Designing a minibinder against 5-hydroxyisourate hydrolase

The target was 5-hydroxyisourate hydrolase from Clupeocephala, and the sequence used may represent one domain of it.

Target sequence: MAELQAKHGITAMAGSASPLTTHVLNTATGVPGANMTLSLHRQDPLTSAWSLITTGITNADGRCPGLITTQMFTSGVYRLHFDTAQYWQSMEETCFYPYVEIVFTINDPGKKHHVPLLLSRFSYSTYRGS

Starting design: QNKIDKLFKKFRKLFKKLQKLLKENDADTIVITVFPDAIENFDISTLIEIIQSQIIVFKILIKFTDGEEIKKVIKELIKILKKMLKLLKKIS

Modelled complex:
Amino acid sequence: MAELQAKHGITAMAGSASPLTTHVLNTATGVPGANMTLSLHRQDPLTSAWSLITTGITNADGRCPGLITTQMFTSGVYRLHFDTAQYWQSMEETCFYPYVEIVFTINDPGKKHHVPLLLSRFSYSTYRGS
Amino acid sequence: QNKIDKLFKKFRKLFKKLQKLLKENDADTIVITVFPDAIENFDISTLIEIIQSQIIVFKILIKFTDGEEIKKVIKELIKILKKMLKLLKKIS
């Protein structure tokens, strides 16, 4: 199952413009959350099934360029999944949240959307920017 | 300590005001914070970490928030958190 899901996803590409962006910040230390695995899914409005759009890893700035192309970015329900356990384990620490999912609705895909993760071991925050 | 409880109650009241202001201004910015409802279940060192992290979050939100009233409320939230932090550090 994991191999089939990886074959249907698109790895995020550096340098690609994206109407949807994210940013991981480690708020325990104030530095970017680098090297965190994430994925983007879109929900089928008829079946409610989640289809993989992109997998990626945050870069040194805590960002993941190229999450989705303008052509693929349509109105609908999306989900960002952050592998927070993998991130904290790499620093030999634990997190209360084994993963974090942010589910959001896009009504106007012609606008830029920014959906960041501000993360500590016991709390997280998000906001919607443009 | 009774001062810390008062500050936490003031913080929660003001945070509800922030959420209301964001809704009323039809802002493109929505803030979701997962923060404990009760602080009694955490040791002092953990509380210090949570409060320090929350201060960083609010400093970031000021940068991306429009409106002077909303920024003023966020600044007040930071002041309350800093007071709590100072008190907790004295007893740690």

All structures and binding effects described here were computed, and none was measured.

The starting design, a 92-residue minibinder, met the target with its first strand and second helix. The strand paired with a target strand through backbone hydrogen bonds, Ile32 to target Thr126 and Val34 to target Tyr124, while Thr33 hydrogen-bonded to target Ser125. On the helix, Thr46 and Ile50 rested on target Phe122, Glu49 formed a salt bridge with target Arg121, and Ser53 hydrogen-bonded to target Thr27. Further along, Ile56, Val57, Ile60, Leu61 and Phe64 covered a patch that included target Thr27, Leu118 and Tyr127.

Each trial mutated the current lead, the best design up to that point, and was compared with it. Residues belong to the binder unless marked as the target's.

Trial 1. The mutations Ile32 to Glu and Val34 to His were together classed as affinity-enhancing in the prediction. Both strand positions kept their backbone bonds and packing with target Thr126 and Tyr124. His34 hydrogen-bonded to target Tyr97 through a backbone group, in place of valine's packing there and its bond to target Ser123, while Ile60 lost touch with target Leu118 and Tyr127. Polar side chains may suit this stretch of strand, but the trial did not separate the two mutations. Both were carried forward.

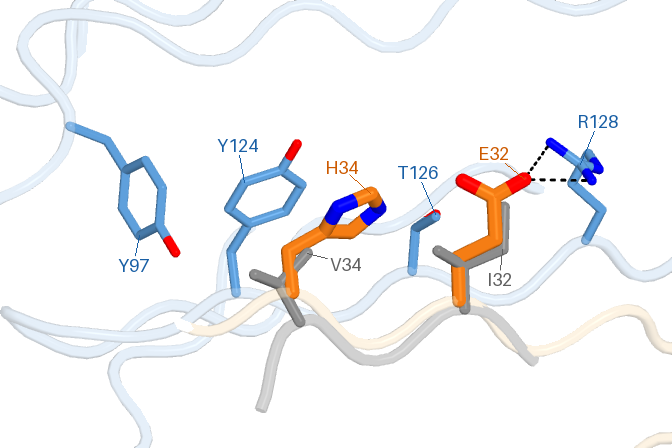
Ile32 to Glu and Val34 to His beside target Tyr97, Tyr124, Thr126 and Arg128, with old side chains gray, new ones orange and target residues blue. Only one of the repeated predictions is pictured each time, with dashes for its possible hydrogen bonds; some don't hold up in repeat predictions, and the text doesn't count them.

Trial 2. In silico, His34 to Tyr, Phe42 to Leu and Leu61 to Gln lowered affinity sharply. The variant could not be placed reliably on the target. The original residues had touched target Tyr97 and Tyr124, Phe122, and Tyr127, respectively, so several aromatic sites were disturbed at once and no single mutation could be blamed. The current lead stayed.

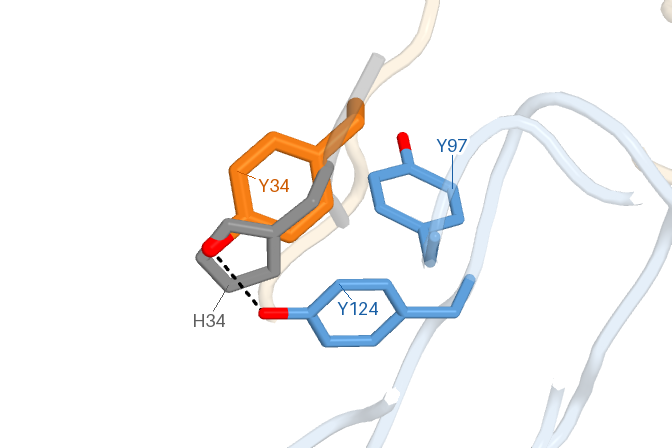
His34 to Tyr beside target Tyr97 and Tyr124.

Trial 3. With Ser53 to Tyr, the binder was predicted to hold the target far less firmly. The small serine on the helix had nestled against target Thr27 and hydrogen-bonded to it, whereas the variant found no convincing binding position. A tyrosine ring probably needs more room than this spot offers. Ser53 was retained.

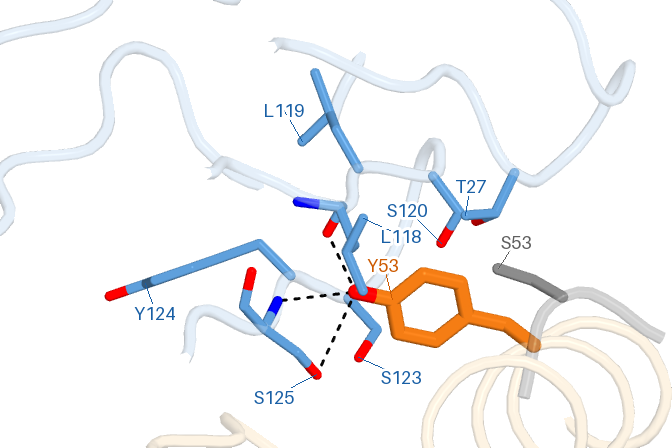
Ser53 to Tyr among target Thr27, Leu118, Ser120, Ser123 and Ser125.

Trial 4. Predicted binding by the Leu61 to Lys variant trailed that of the current lead. Leucine had lain against the ring of target Tyr127, and with lysine the arrangement of the complex became uncertain. A charged, flexible side chain was likely a poor substitute in this hydrophobic contact. Leu61 stayed.

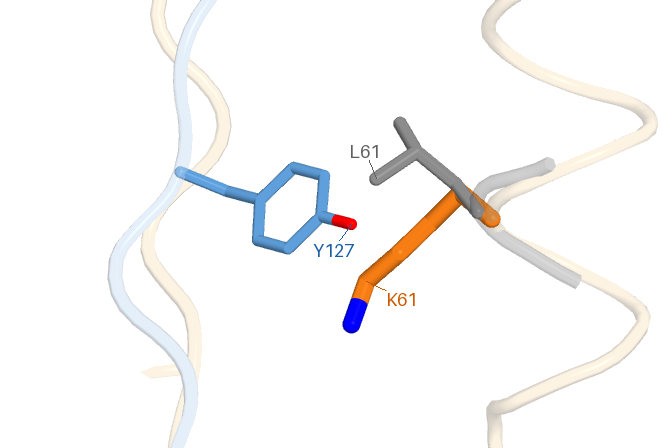
Leu61 to Lys beside target Tyr127.

Trial 5. Phe64 to Leu was expected to come out about level with the current lead. Phenylalanine on the helix had touched target Tyr127 and Gly129, and leucine kept only the tyrosine contact. Neither an aromatic ring nor the reach to the glycine seemed necessary here, but with no gain the mutation was not adopted.

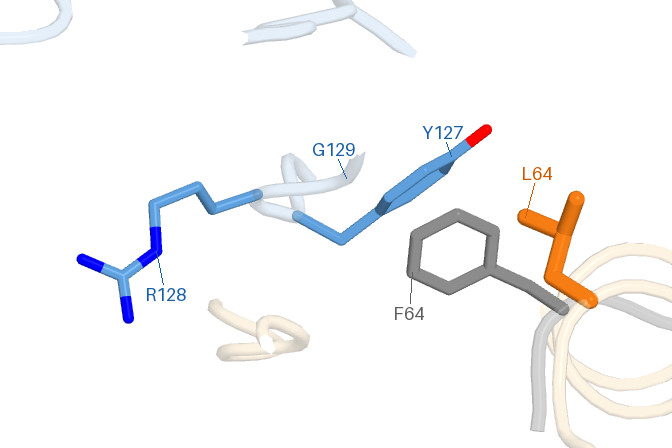
Phe64 to Leu near target Tyr127, Arg128 and Gly129.

Trial 6. The binder was altered by Gln54 to Leu, and its modelled grip on the target tightened. Glutamine had only grazed target Ser125, and leucine made no lasting contact with the target, so the contacts did not explain the gain. Leucine favors helices and may have steadied the binder's own fold. Leu54 joined the current lead.

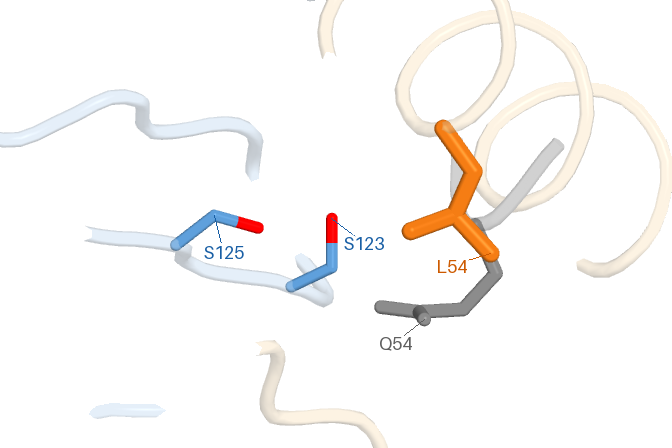
Gln54 to Leu near target Ser123 and Ser125.

Trial 7. The combination of Ile30 to Ser, Ile50 to Val and Phe58 to Gln was predicted to be strongly affinity-enhancing. Ser30 kept the strand's backbone bond to target Arg128 but gave up isoleucine's packing on it. Val50 still rested on target Phe122, and position 58 stayed clear of the target before and after. Elsewhere, Asp28 gained a salt bridge with target Lys111, and Val31 settled against target Tyr127. The smaller side chains may have let the binder seat more closely, though none could be credited alone. All three were carried forward.

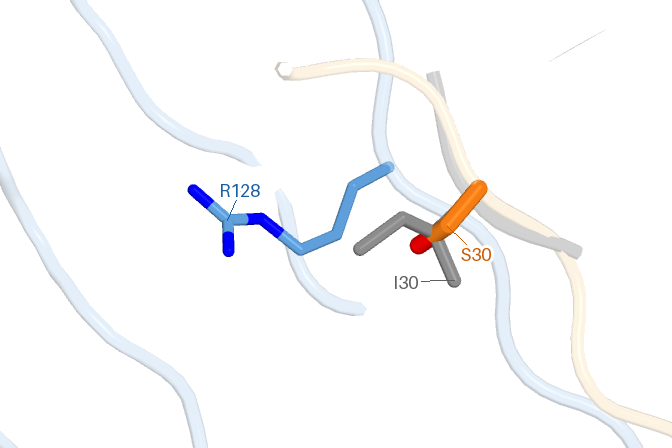
Ile30 to Ser beside target Arg128.

Trial 8. In the calculations, Asp26 to Glu, Ser30 to Ala and Thr33 to Ile reduced affinity. Position 26, in a loop, lost its faint contact with target Ser130, while Ala30 preserved the backbone bond to target Arg128. Ile33, lacking a hydroxyl, could not keep the hydrogen bond to target Ser125. The salt bridge from Asp28 to target Lys111 also disappeared, although His34 gained a backbone bond to target Ser123. The lost polar contacts may have contributed, but the cause was unresolved, and the set was dropped.

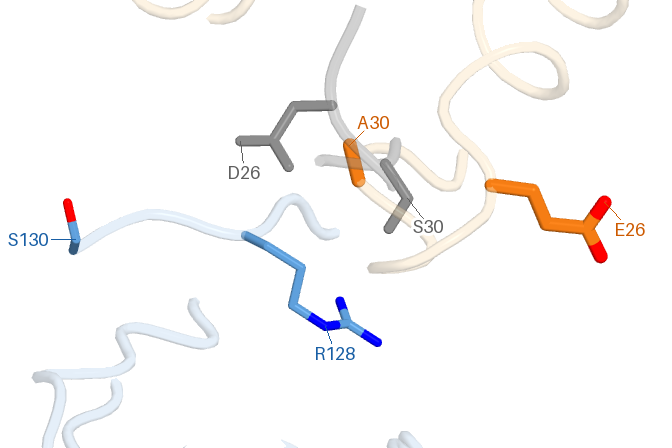
Ser30 to Ala and Asp26 to Glu near target Arg128 and Ser130.

Trial 9. With His34 to Leu, the modelled binder held the target much less firmly. Leucine kept both the backbone bond and the packing with target Tyr124, so the contacts did not account for the drop. Histidine's flat, polar ring may suit the neighborhood of target Tyr124 and Tyr97 better than an aliphatic side chain does. His34 was retained.

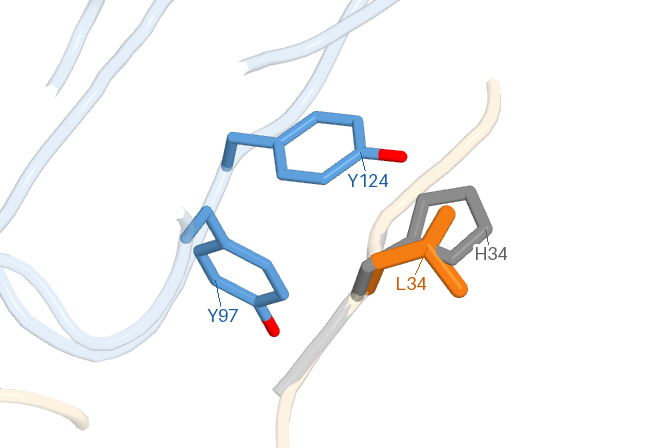
His34 to Leu beside target Tyr97 and Tyr124.

Trial 10. Computed binding by the Ile60 to Leu variant resembled that of the current lead. In that design, isoleucine again touched both target Leu118 and Tyr127, whereas leucine touched only Leu118. A hydrophobic side chain of the same size apparently served about as well despite its different branching. Ile60 stayed.

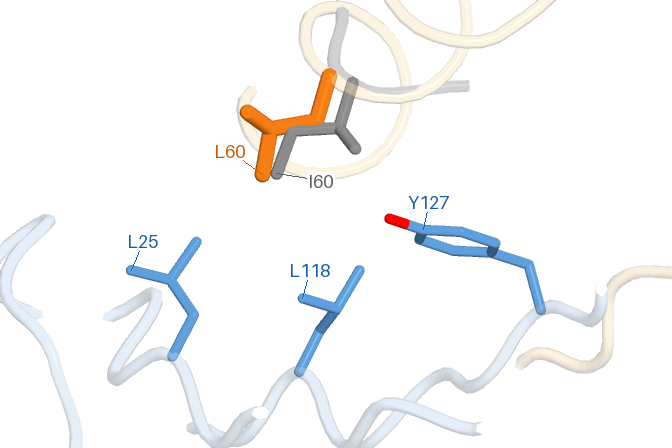
Ile60 to Leu among target Leu25, Leu118 and Tyr127.

Trial 11. Thr29 to Trp was forecast to finish roughly even with the current lead. This loop threonine had brushed target Arg128, and the much larger tryptophan merely skimmed target Tyr127, Arg128 and Gly129. The extra bulk seemed to find no pocket to fill, and it was not kept.

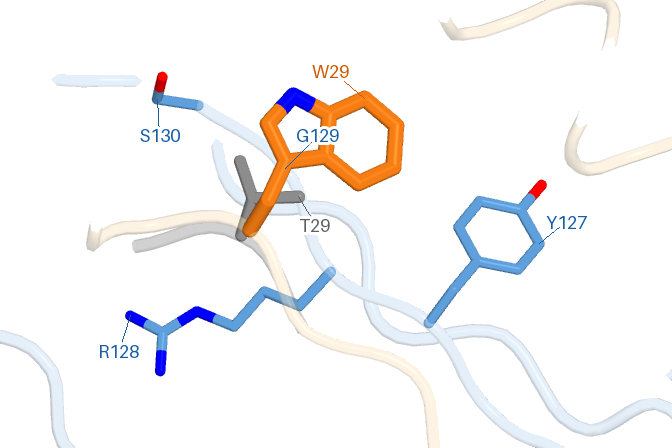
Thr29 to Trp near target Tyr127, Arg128, Gly129 and Ser130.

Trial 12. The mutation Glu32 to Gln left the binder's predicted grip much as it was. Glutamine maintained the backbone bond to target Thr126, though it no longer packed against that residue. Since the two side chains are similar in shape, the result suggested that the negative charge was dispensable. Glu32 remained.

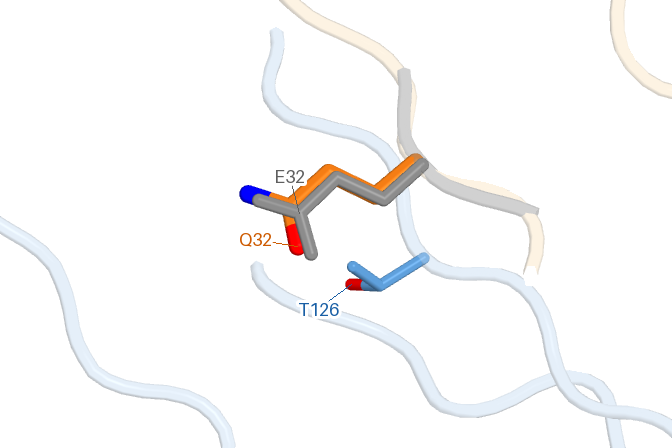
Glu32 to Gln beside target Thr126.

Trial 13. The pair Thr33 to Val and Asp43 to Pro was classed as affinity-neutral in the model. Valine, shaped like threonine but without its hydroxyl, lost the hydrogen bond to target Ser125 and only lightly touched that residue and target Tyr124. Loop position 43 had no steady contact in either form, and Ser53 gained a hydrogen bond to target Ser123. The bond from Thr33 thus appeared expendable, at least in this combination. Neither mutation was adopted.

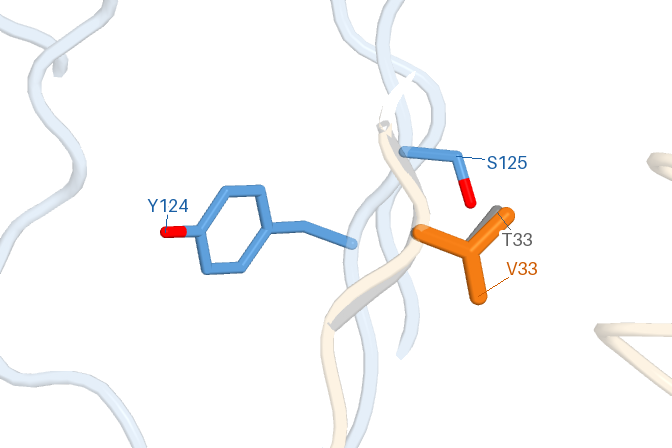
Thr33 to Val beside target Tyr124 and Ser125.

Trial 14. In silico, Glu32 to Ile lowered affinity greatly. This return to the starting residue kept the backbone bond and the packing with target Thr126, so the contacts offered no explanation. Given that glutamine had been tolerated, the position appeared to prefer a long polar side chain to a branched hydrophobic one. The reversal also suggested that Glu32 had contributed to the gain in trial 1, and it stayed in place.

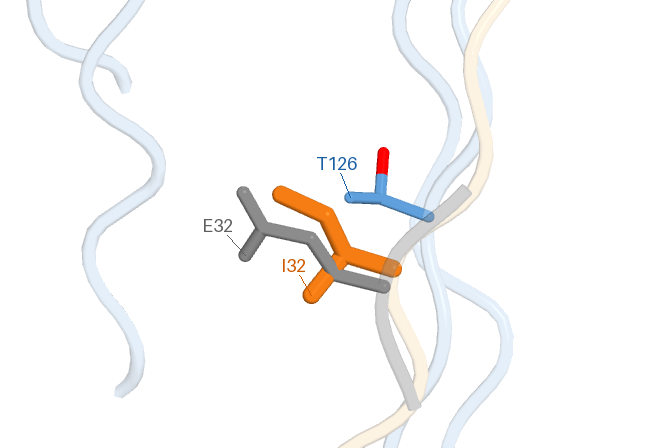
Glu32 to Ile beside target Thr126.

Trial 15. With Thr29 to Ile, the binder was expected to hold the target about as firmly as before. Isoleucine grazed target Arg128, as threonine had, and also target Gly129. Glu49 picked up a contact with target Ala28, while Asp28 lost its salt bridge with target Lys111, which suggested that this bridge was not essential. Like tryptophan, isoleucine added little at this peripheral position, and Thr29 stayed.

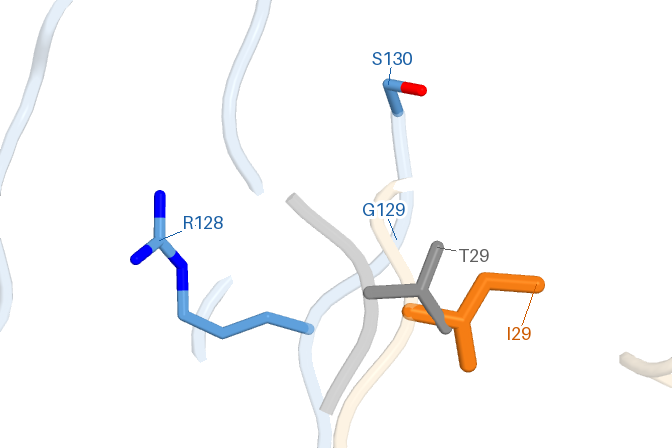
Thr29 to Ile near target Arg128, Gly129 and Ser130.

Trial 16. Predicted binding by the variant carrying Pro36 to Leu, Thr46 to Ser and Phe64 to Tyr fell far behind that of the current lead. No dependable arrangement of the complex emerged. Pro36 had rested on target Phe96 and Thr46 on target Phe122, while Phe64 by then scarcely reached target Tyr127. Losing proline's rigidity just after the strand, or threonine's methyl group, could have mattered, but the effects were not separable. The set was discarded.

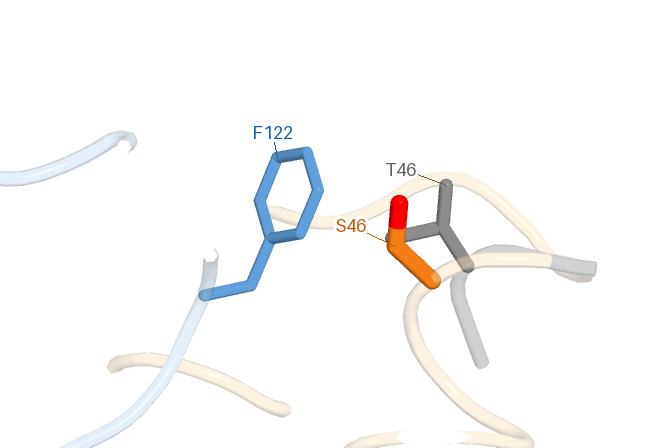
Thr46 to Ser beside target Phe122, with the variant laid onto the earlier design's pose.

Trial 17. Together, Phe42 to Ser, Glu49 to Asp and Ile60 to Phe were expected to come out behind the current lead. Ser42 gave up the contact with target Phe122, while the shorter Asp49 kept the salt bridge with target Arg121. Phe60 still touched target Leu118 but traded target Tyr127 for Pro116. Val31 also left target Tyr127, although Thr29 gained packing there, Phe64 gained a backbone bond to it, and Ser53 bonded to target Ser123. Uncovering target Phe122 was one plausible cost among several changes. The current lead stood.

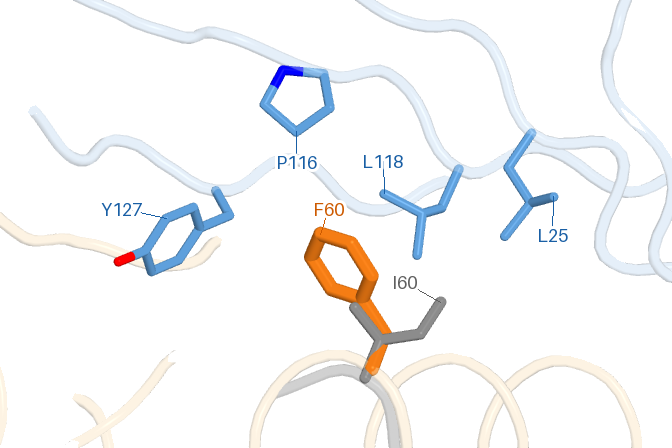
Ile60 to Phe among target Leu25, Pro116, Leu118 and Tyr127.

Trial 18. The binder was altered by Thr33 to Ile and Pro36 to Thr, and its computed grip loosened greatly. The original residues had hydrogen-bonded to target Ser125 and packed against target Phe96, respectively, and the variant had no trustworthy placement. Both variants lacking Pro36 had now fared very poorly, hinting that the proline mattered. However, it was never changed alone, and Ile33 had also appeared in the weaker variant of trial 8. Neither mutation was kept.

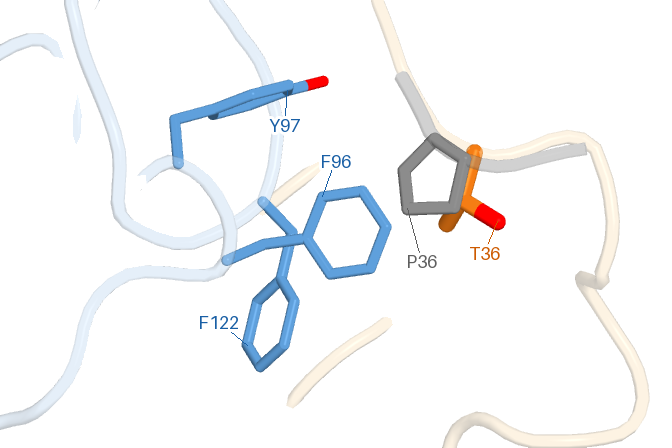
Pro36 to Thr near target Phe96, Tyr97 and Phe122.

Trial 19. The pair Glu32 to Ala and Phe64 to Tyr was predicted to be affinity-reducing. Alanine kept the backbone bond to target Thr126 but lost the packing on it, and Tyr64 touched target Tyr127 as lightly as phenylalanine had. Glutamine had lost the same packing without penalty, so that loss alone was an unlikely explanation. Removing a long polar side chain may have hurt, though an effect of Tyr64 could not be excluded. The pair was not adopted.

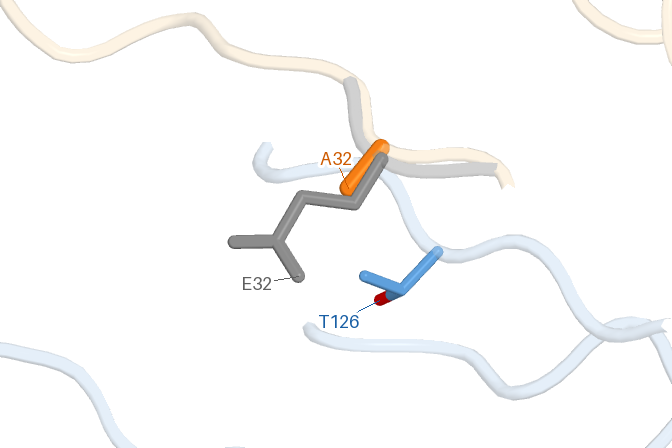
Glu32 to Ala beside target Thr126.

The best design overall came from trial 7. It differed from the start by Ile30 to Ser, Ile32 to Glu, Val34 to His, Ile50 to Val, Gln54 to Leu and Phe58 to Gln. Its predicted binding was far better than the starting design's, and its interface was modelled with confidence.

Final design: QNKIDKLFKKFRKLFKKLQKLLKENDADTSVETHFPDAIENFDISTLIEVIQSLIIVQKILIKFTDGEEIKKVIKELIKILKKMLKLLKKIS

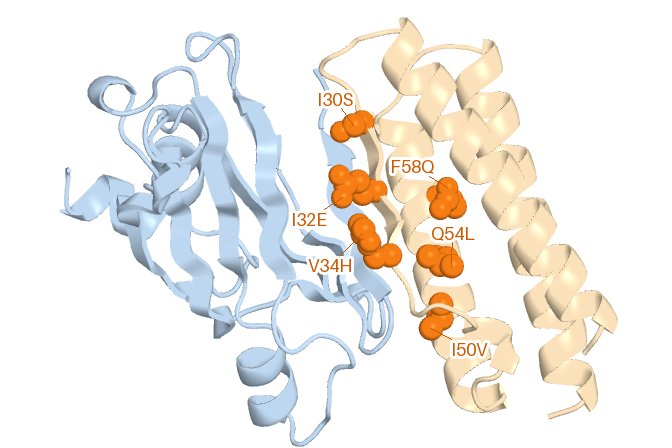
The whole final complex, with the target pale blue, the binder pale orange and the side chains that differ from the start as orange spheres.

For this target, the predictions favored a binder strand whose positions 30, 32 and 34 paired through the backbone with target Arg128, Thr126 and Tyr124. Side chains mattered even when that pairing was intact: position 32 preferred a long polar residue, Glu or Gln, and position 34 preferred His to Leu. On the helix, the predictions favored a small Ser53 against target Thr27, with hydrophobic residues at 57, 60 and 61 over target Leu118 and Tyr127. Leu54 helped without steady target contact. More tentatively, they supported keeping Pro36 on target Phe96, Phe42, Thr46 and Val50 around target Phe122, and an acidic residue at 49 facing target Arg121. Position 29 tolerated larger residues, and positions 60 and 64 accepted leucine. The clearest changes to avoid, according to the predictions, were Ile at 32, Leu at 34, a bulky ring at 53 and a positive charge at 61.